# Side-chain changes in a helical minibinder against a DUF7673 protein

The target, a DUF7673 domain-containing protein from Pseudomonadota, offers a site made of short helical stretches and loops, where aromatic rings and exposed backbone lie among charges of both signs. A binder must cover this mixed surface while compensating the polar groups it takes away from water.

Target sequence: MNESTRTDQVASLEKLLRIATQSDTGQARVIATVLASCYNGYRFKVDLTDLRLLDTDLLEHVINVLRLDHSPVQEVHRYFKNGGQIWEQMIKDWGLEKPRRARD

Starting binder sequence: QTAQEIAEAFEEAVVESGAAGMEEAFRRFEEMMEELAEEEDEEEEEEREYFYRRGLRFMEYQRRRWAAQ

Backbone model:
Amino acid sequence: MNESTRTDQVASLEKLLRIATQSDTGQARVIATVLASCYNGYRFKVDLTDLRLLDTDLLEHVINVLRLDHSPVQEVHRYFKNGGQIWEQMIKDWGLEKPRRARD
Amino acid sequence: QTAQEIAEAFEEAVVESGAAGMEEAFRRFEEMMEELAEEEDEEEEEEREYFYRRGLRFMEYQRRRWAAQ
């Protein structure tokens, strides 16, 4: 848990975000769901069996992001300028938001 | 203002002020969460409760981190 380790973990986060926002594959969708859940665990849940779709190197990057977020110095989206906007656009692009339940 | 935004503001205040300012940051966090609760539906209540718990977890993590230094 030194600065070099965190630097590698942030690099994994950057790579995964690039894939989730710039690719249209099934693996990119799984990555997007992981990143969304780190961002807001109430709105977005992850089916852990979906991680079986990831190539091994992508899985290692996901694990690295989980390690980063296990001992957070800030939220995952705070590593990026306009991160909240970036995440909300990714969420919209993948249609990850569930329909809202009946209003009161 | 959303529950997520309130939680993020709390986390930022704790990082900026450190241990000396955490009690004041938490007091403001609780006040803002209580105000948000006055006009909410079921989903908003559930999300607020989620972010309240996440704020408590963040505070406990920070206390442990500081105690280990």
């Amino acid at each position: 848990m030194n600065e070099s380790t965190r630097t590698d973990q942030v690099a994994s986060l950057e790579k995964l975000l690039r894939i989730a926002t710039q690719s249209d594959t099934g693996q990119a969708r799984v990555i997007a769901t992981v990143l969304a859940s780190c961002y807001n665990g109430y709105r977005f849940k992850v089916d852990l069996t979906d991680l079986r779709l990831l190539d091994t190197d992508l899985l290692e990057h996901v694990i690295n992001v989980l390690r980063l977020d296990h001992s957070p110095v800030q939220e995952v989206h705070r590593y990026f300028k306009n991160g909240g906007q970036i995440w909300e656009q990714m969420i919209k692009d993948w249609g990850l938001e569930k329909p809202r339940r009946a209003r009161d | 203002q959303t529950a997520q935004e309130i939680a993020e503001a709390f986390e930022e205040a704790v990082v900026e002020s450190g241990a000396a300012g955490m009690e004041e940051a938490f007091r403001r966090f609780e006040e803002m969460m209580e105000e948000l609760a006055e006009e909410e539906d079921e989903e908003e209540e559930e999300e607020r409760e989620y972010f309240y718990r996440r704020g408590l977890r963040f505070m406990e993590y920070q206390r442990r981190r500081w105690a280990a230094q």

All structures and binding effects described here, however plausible, are computed predictions rather than measurements.

The starting binder uses its first helix to reach target Tyr39, Asn40, Glu75 and His77. Its third helix runs along target Asn40, Gly41 and Tyr42, with acidic residues near target Arg100 and Arg101. Each trial changes the template, meaning the best design so far, which is initially the starting binder.

## Trial 1: E42S/E47Q

Both changes remove a negative charge from the binder's third helix. Glu42 has no steady target contact, whereas Glu47 hydrogen-bonds to target Asn40 and rests against target Tyr42.

In the E42S/E47Q variant, the predicted association with the target is weaker than in the template. Gln47 keeps the tyrosine contact but not the hydrogen bond, and Ser42 only grazes target Asp104. Binder Gln4 also stops packing against target Tyr39. Losing acids near an arginine-rich region may be unfavorable, although the changes cannot be separated.

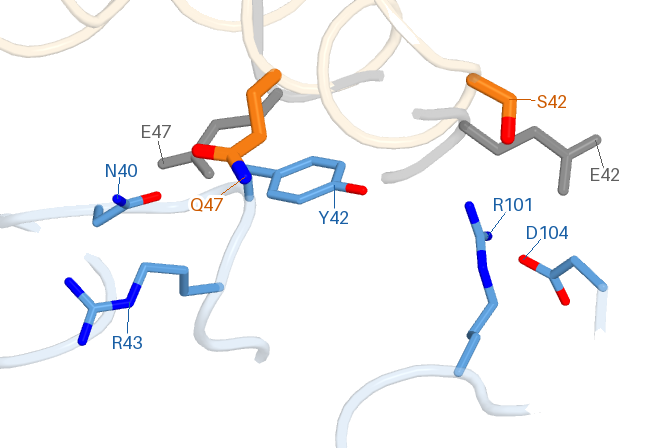
Close-up of E47Q and E42S with target Asn40, Tyr42 and Asp104, showing old side chains in gray, new ones in orange and target residues in blue. Throughout, dashed lines are the polar contacts of just the one model drawn; the description keeps to bonds found in a majority of the models.

## Trial 2: E11K/E47G

Binder Glu11, in the first helix, lies against target Glu75 despite their like charges. Its charge is reversed, and binder Glu47 loses the side chain that meets target Asn40 and Tyr42.

Introducing E11K/E47G is predicted to lower binding sharply, and no reliable bound arrangement emerges. Lysine could in principle pair with target Glu75, but glycine offers no packing and tends to destabilize helices, which may outweigh any benefit.

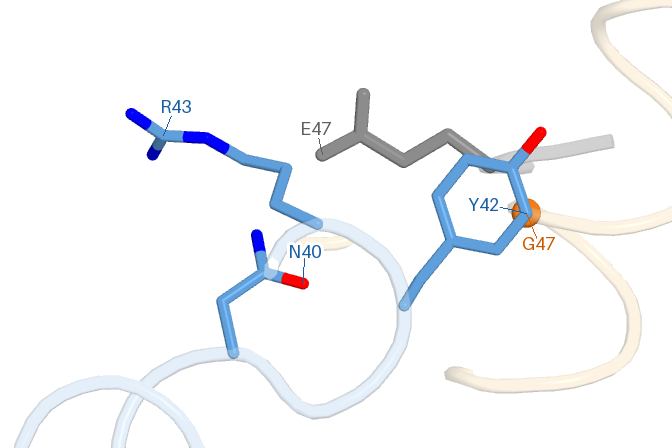
Close-up of E47G with target Asn40, Tyr42 and Arg43.

## Trial 3: Y61L

Tyr61, late in the binder's third helix, makes only glancing contact with target Pro72.

The binder carrying Y61L is predicted to outperform the template and replaces it. Leu61 packs against target Ser71 and Pro72, and binder Arg65 gains hydrogen bonds to their backbone. Binder Asp41 also forms a salt bridge with target Arg103. The smaller aliphatic side chain probably fits the proline better and lets the helix settle against this loop.

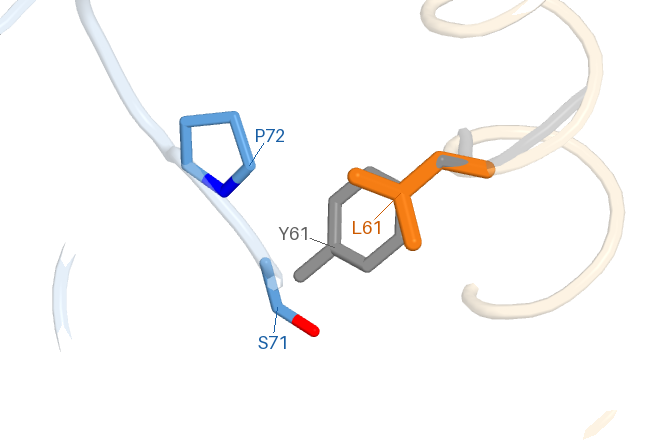
Close-up of Y61L with target Ser71 and Pro72.

## Trial 4: Q4H/E43D

Binder Gln4, in the first helix, hydrogen-bonds to target Asn40 and the backbone of Tyr39. Binder Glu43, early in the third helix, forms salt bridges with target Arg100 and Arg101.

The Q4H/E43D variant shows much poorer predicted binding. His4 still touches target Tyr39 and Asn40 but lacks the backbone hydrogen bond. Asp43 retains target Arg100 and bonds to Tyr42, yet loses Arg101. Neighboring binder residues Asp41, Glu46 and Glu47 also lose polar contacts, suggesting that the shorter acid disturbs this network.

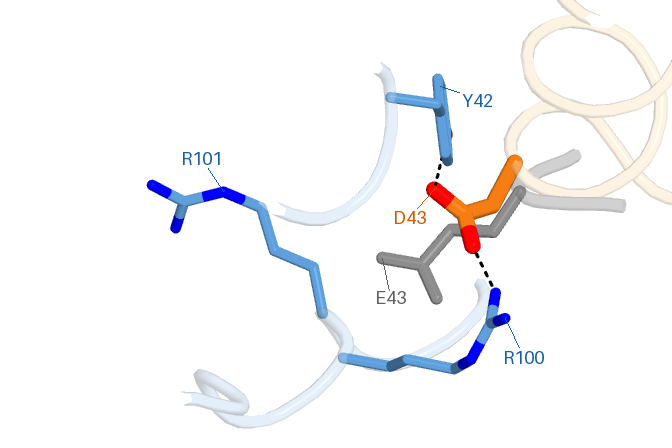
Close-up of E43D with target Tyr42, Arg100 and Arg101.

## Trial 5: E8D/A9D

In the binder's first helix, Glu8 hydrogen-bonds to target His77, while Ala9 has no stable partner.

In the E8D/A9D variant, the modelled association is stronger than in the template, and both changes are carried forward. Asp8 preserves the histidine bond, Asp9 forms a salt bridge with target Arg78, and binder Phe58 gains contact with target Val73. Added negative charge beside the arginine is a plausible explanation, though neither change is tested alone.

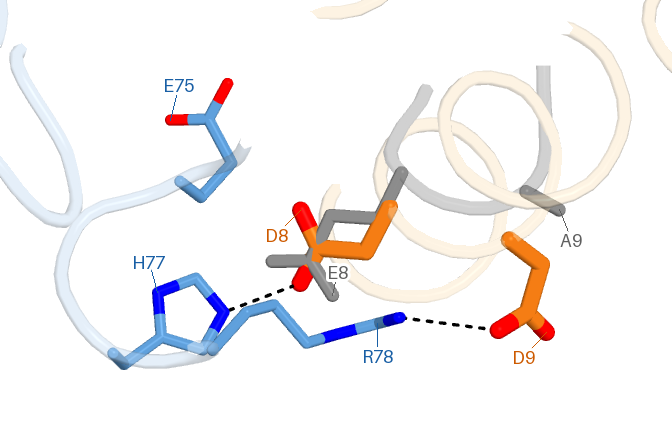
Close-up of E8D and A9D with target Glu75, His77 and Arg78.

## Trial 6: E47H/R54H

Histidine replaces binder Glu47, which contacts target Asn40 and Tyr42, and binder Arg54, which forms a salt bridge from the middle of the third helix to target Glu75.

Introducing E47H/R54H is expected to lower binding greatly, and the complex can no longer be modelled with confidence. Histidine is mostly neutral and much shorter than arginine, so it probably substitutes poorly for these charged side chains.

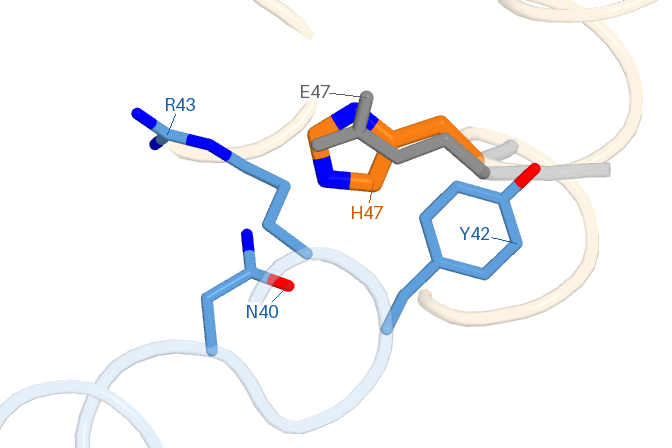
Close-up of E47H with target Asn40, Tyr42 and Arg43.

## Trial 7: E44P/E47K

Binder Glu44, near the start of the third helix, only brushes target Arg100 and Arg103. It becomes proline, while binder Glu47, beside target Asn40 and Tyr42, becomes lysine.

The binder carrying E44P/E47K is predicted to underperform the template by a wide margin. Lys47 still lies against target Tyr42 but makes no hydrogen bond to Asn40, and Pro44 just reaches the same tyrosine. Binder Asp41 and Glu43 lose their salt bridges to target Arg100. Reduced negative charge and a backbone constrained by proline could both contribute.

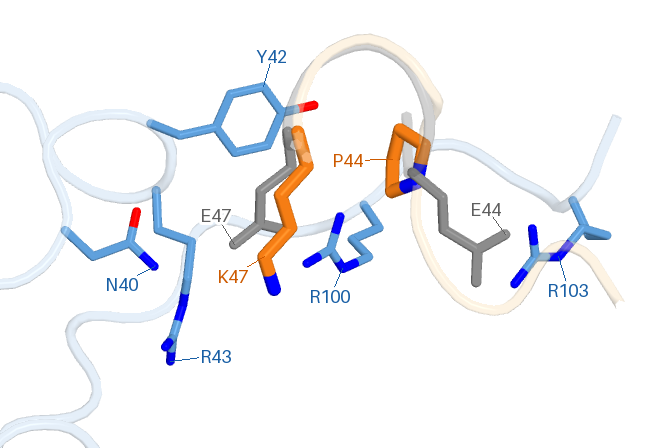
Close-up of E47K and E44P with target Asn40, Tyr42, Arg100 and Arg103.

## Trial 8: D8N/R54E

Binder Asp8, hydrogen-bonded to target His77, is neutralized. Binder Arg54, paired with target Glu75, has its charge reversed.

The D8N/R54E variant shows poorer predicted binding. Asn8 keeps the histidine bond and adds contacts with target Glu75 and Arg78, but Glu54 finds no steady partner. Binder Tyr50 loses its hydrogen bond to target Gly41, and binder Phe58 leaves target Val73. Replacing an attraction to target Glu75 with a repulsion is the likelier cause.

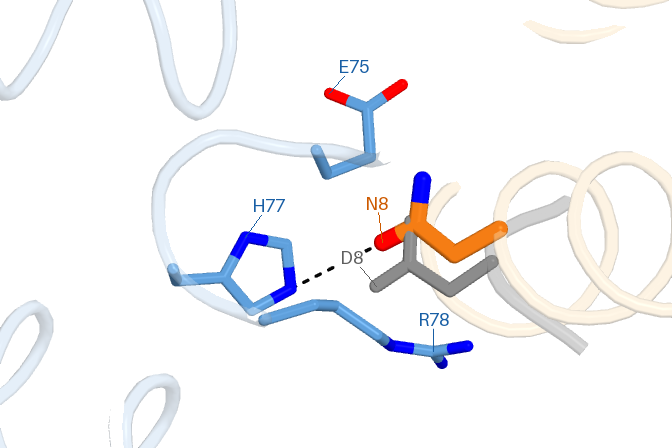
Close-up of D8N with target Glu75, His77 and Arg78.

## Trial 9: Y50E/F51P

In the binder's third helix, Tyr50 covers target Gly41 and Tyr42 and hydrogen-bonds to the glycine backbone. Adjacent Phe51 lies against target Asn40.

In the Y50E/F51P variant, the predicted association is far weaker than in the template, with no dependable placement on the target. The changes remove broad aromatic surfaces and put a proline in mid-helix, so lost packing and a distorted helix are both possible causes.

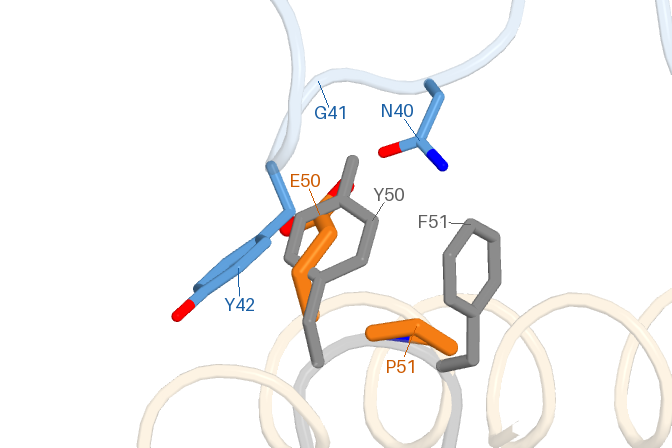
Close-up of Y50E and F51P with target Asn40, Gly41 and Tyr42.

## Trial 10: E43Y/E47D

Binder Glu43 now contacts target Tyr42 and Arg101 and forms a salt bridge with Arg100. It becomes aromatic, while binder Glu47, at target Asn40 and Tyr42, is shortened.

Introducing E43Y/E47D is predicted to lower binding severely, leaving the binder's position uncertain. Tyrosine cannot form the salt bridge, and aspartate may keep the charge without the necessary reach.

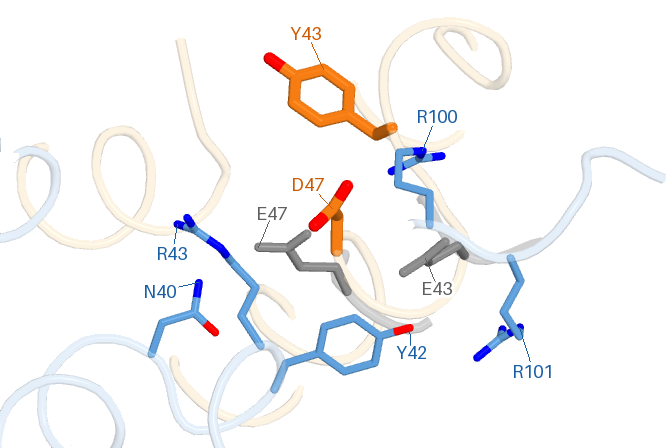
Close-up of E43Y and E47D with target Asn40, Tyr42, Arg100 and Arg101, with the variant laid onto the earlier design's pose.

## Trial 11: E35A

Glu35, in the binder's second helix, makes no persistent contact with the target.

The binder carrying E35A roughly matches the template in predicted binding, and the change is not retained. Ala35 is equally uninvolved. Alanine suits a helix, and a charge away from the interface apparently matters little.

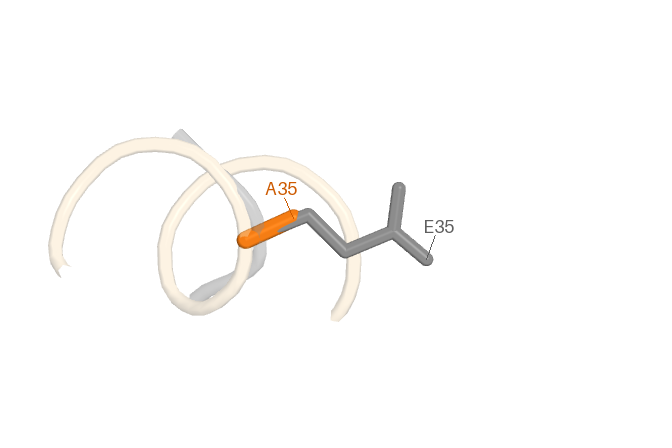
Close-up of E35A, with no target residue near enough to be drawn.

## Trial 12: V15Q

Val15, in the binder's first helix, lightly touches target Val73.

The V15Q variant shows poorer predicted binding. Gln15 gains a hydrogen bond to the backbone of target Val73, but binder Phe58 loses that valine, and binder Leu61 and Arg65 lose contacts with target Ser71. The longer polar side chain probably displaces its neighbors, costing more than the new bond provides.

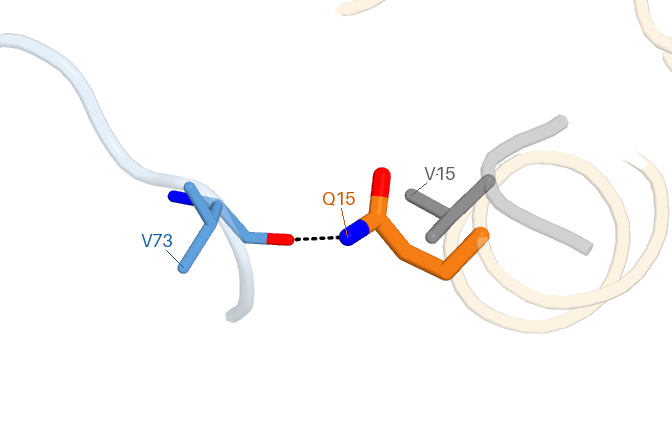
Close-up of V15Q with target Val73.

## Trial 13: Q4H/R28Q

Binder Gln4 packs against and hydrogen-bonds to target Tyr39 and Asn40. Binder Arg28, in the second helix, has no regular target contact.

In the Q4H/R28Q variant, the predicted association is about as strong as in the template, which stays in place. His4 reproduces the glutamine's contacts, and Gln28 remains unengaged. Binder Glu47 loses its hydrogen bond to target Asn40 without evident cost. Histidine thus appears tolerated, pointing to E43D as the main liability in trial 4.

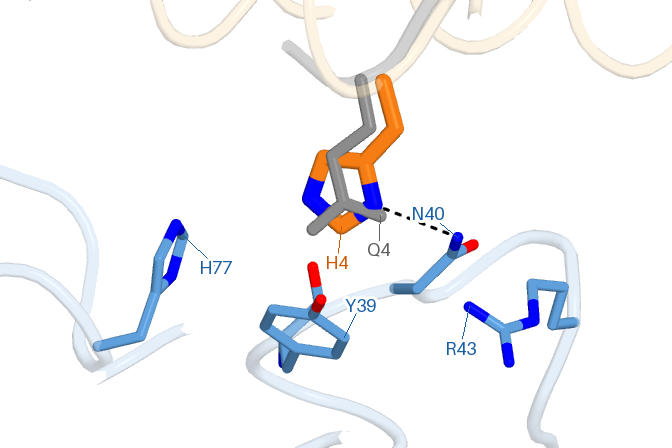
Close-up of Q4H with target Tyr39, Asn40, Arg43 and His77.

## Trial 14: E11L/E43R

Leucine replaces binder Glu11, next to target Glu75. Arginine replaces binder Glu43, the salt-bridge partner of target Arg100.

Introducing E11L/E43R is expected to lower binding drastically, and no credible complex is obtained. Arg43 in the binder would face target Arg100 and Arg101, making repulsion a likely cause. The effect of leucine cannot be read separately.

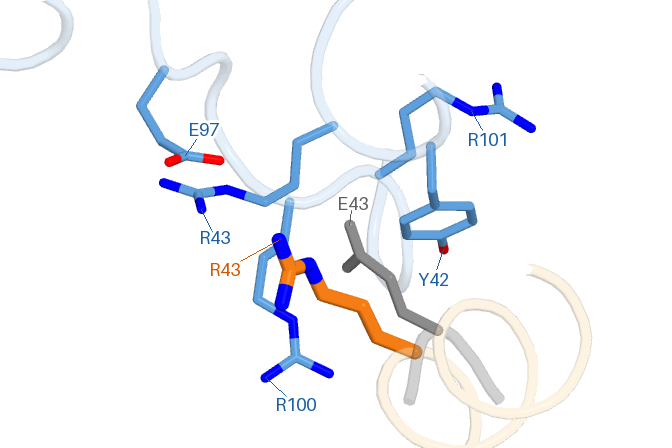
Close-up of E43R with target Tyr42, Glu97, Arg100 and Arg101.

## Trial 15: F51Y/R54M

Binder Phe51, against target Asn40, gains a hydroxyl group. Binder Arg54, paired with target Glu75, becomes uncharged.

The binder carrying F51Y/R54M is predicted to fall far below the template, with no well-defined binding mode. Methionine cannot maintain the salt bridge, a plausible cause given trials 6 and 8, although the added hydroxyl may also crowd the interface.

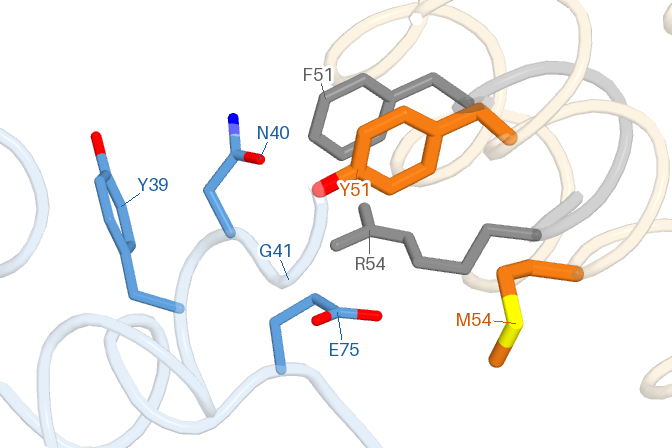
Close-up of F51Y and R54M with target Tyr39, Asn40, Gly41 and Glu75.

## Trial 16: Q4H/E11M

Histidine again replaces binder Gln4 at target Tyr39 and Asn40. Methionine replaces binder Glu11, which still lies against the like-charged target Glu75.

The Q4H/E11M variant shows better predicted binding and becomes the template. His4 preserves the existing contacts, and Met11 packs against target Glu75. Binder Asp8 gains packing with target His77 and a salt bridge to Arg78. Binder Arg54 stops packing against target Glu75 but keeps the salt bridge and bonds to the backbone of target Cys38. Since Q4H appears neutral in trial 13, relief of repulsion by a flexible, uncharged side chain is the likelier explanation.

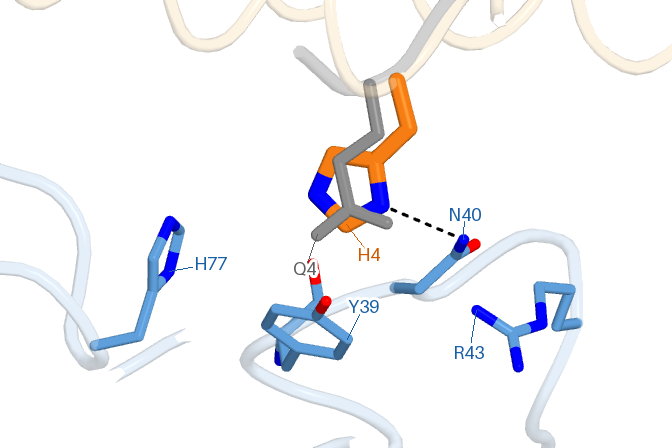
Close-up of Q4H with target Tyr39, Asn40, Arg43 and His77.

## Trial 17: M11Y

Binder Met11, resting against target Glu75, is exchanged for an aromatic residue.

In the M11Y variant, the computed association is much weaker than in the template. Tyr11 still touches target Glu75, but binder Asp8 loses its packing with target His77 and its salt bridge to Arg78, and binder Phe58 leaves target Pro72. The rigid ring is probably too bulky, so removing the charge is insufficient without a good fit.

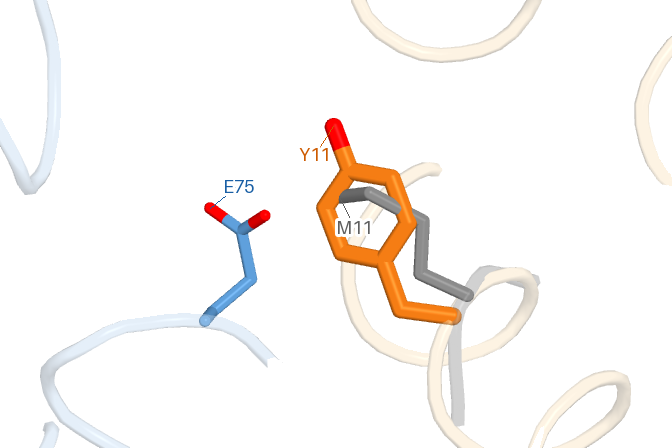
Close-up of M11Y with target Glu75.

## The best design and what the target favors

The best design comes from trial 16. It carries Q4H/E8D/A9D/E11M/Y61L and is predicted to bind far better than the starting binder, with a confidently modelled interface.

Final binder sequence: QTAHEIADDFMEAVVESGAAGMEEAFRRFEEMMEELAEEEDEEEEEEREYFYRRGLRFMELQRRRWAAQ

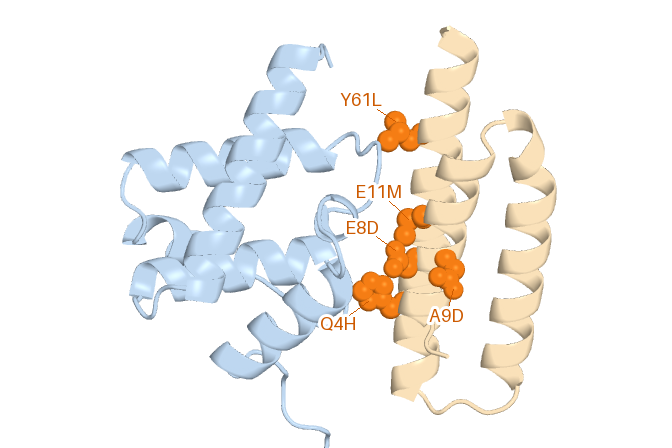
The whole final complex, with the target in pale blue, the binder in pale orange and side chains that differ from the start as orange spheres.

In the binder's first helix, the predictions favor glutamine or histidine at position 4, for target Tyr39 and Asn40, and acids facing target His77 and Arg78. In the final model, binder Asp8 and Glu12, rather than Asp9, pair with that arginine. Position 11 does best with flexible, neutral methionine beside target Glu75, and position 15 favors valine over glutamine.

In the third helix, the predictions favor keeping Glu43 and Glu47, which join Glu46 around target Tyr42, along with aromatic Tyr50 and Phe51 over target Asn40 to Tyr42. Binder Arg54 supplies the counter-charge for target Glu75. Every variant altering position 43, 47, 50, 51 or 54 is predicted to bind less well, although each carries a second change. Further along, binder Phe58 and Leu61 provide nonpolar packing on the target loop around Pro72, while Gln62 and Arg65 hydrogen-bond to its backbone.

The predictions argue against shortening or neutralizing binder Glu43 and Glu47, placing positive charge there, removing Arg54, adding a bulky ring at position 11, or putting proline or glycine in the contacting part of the third helix.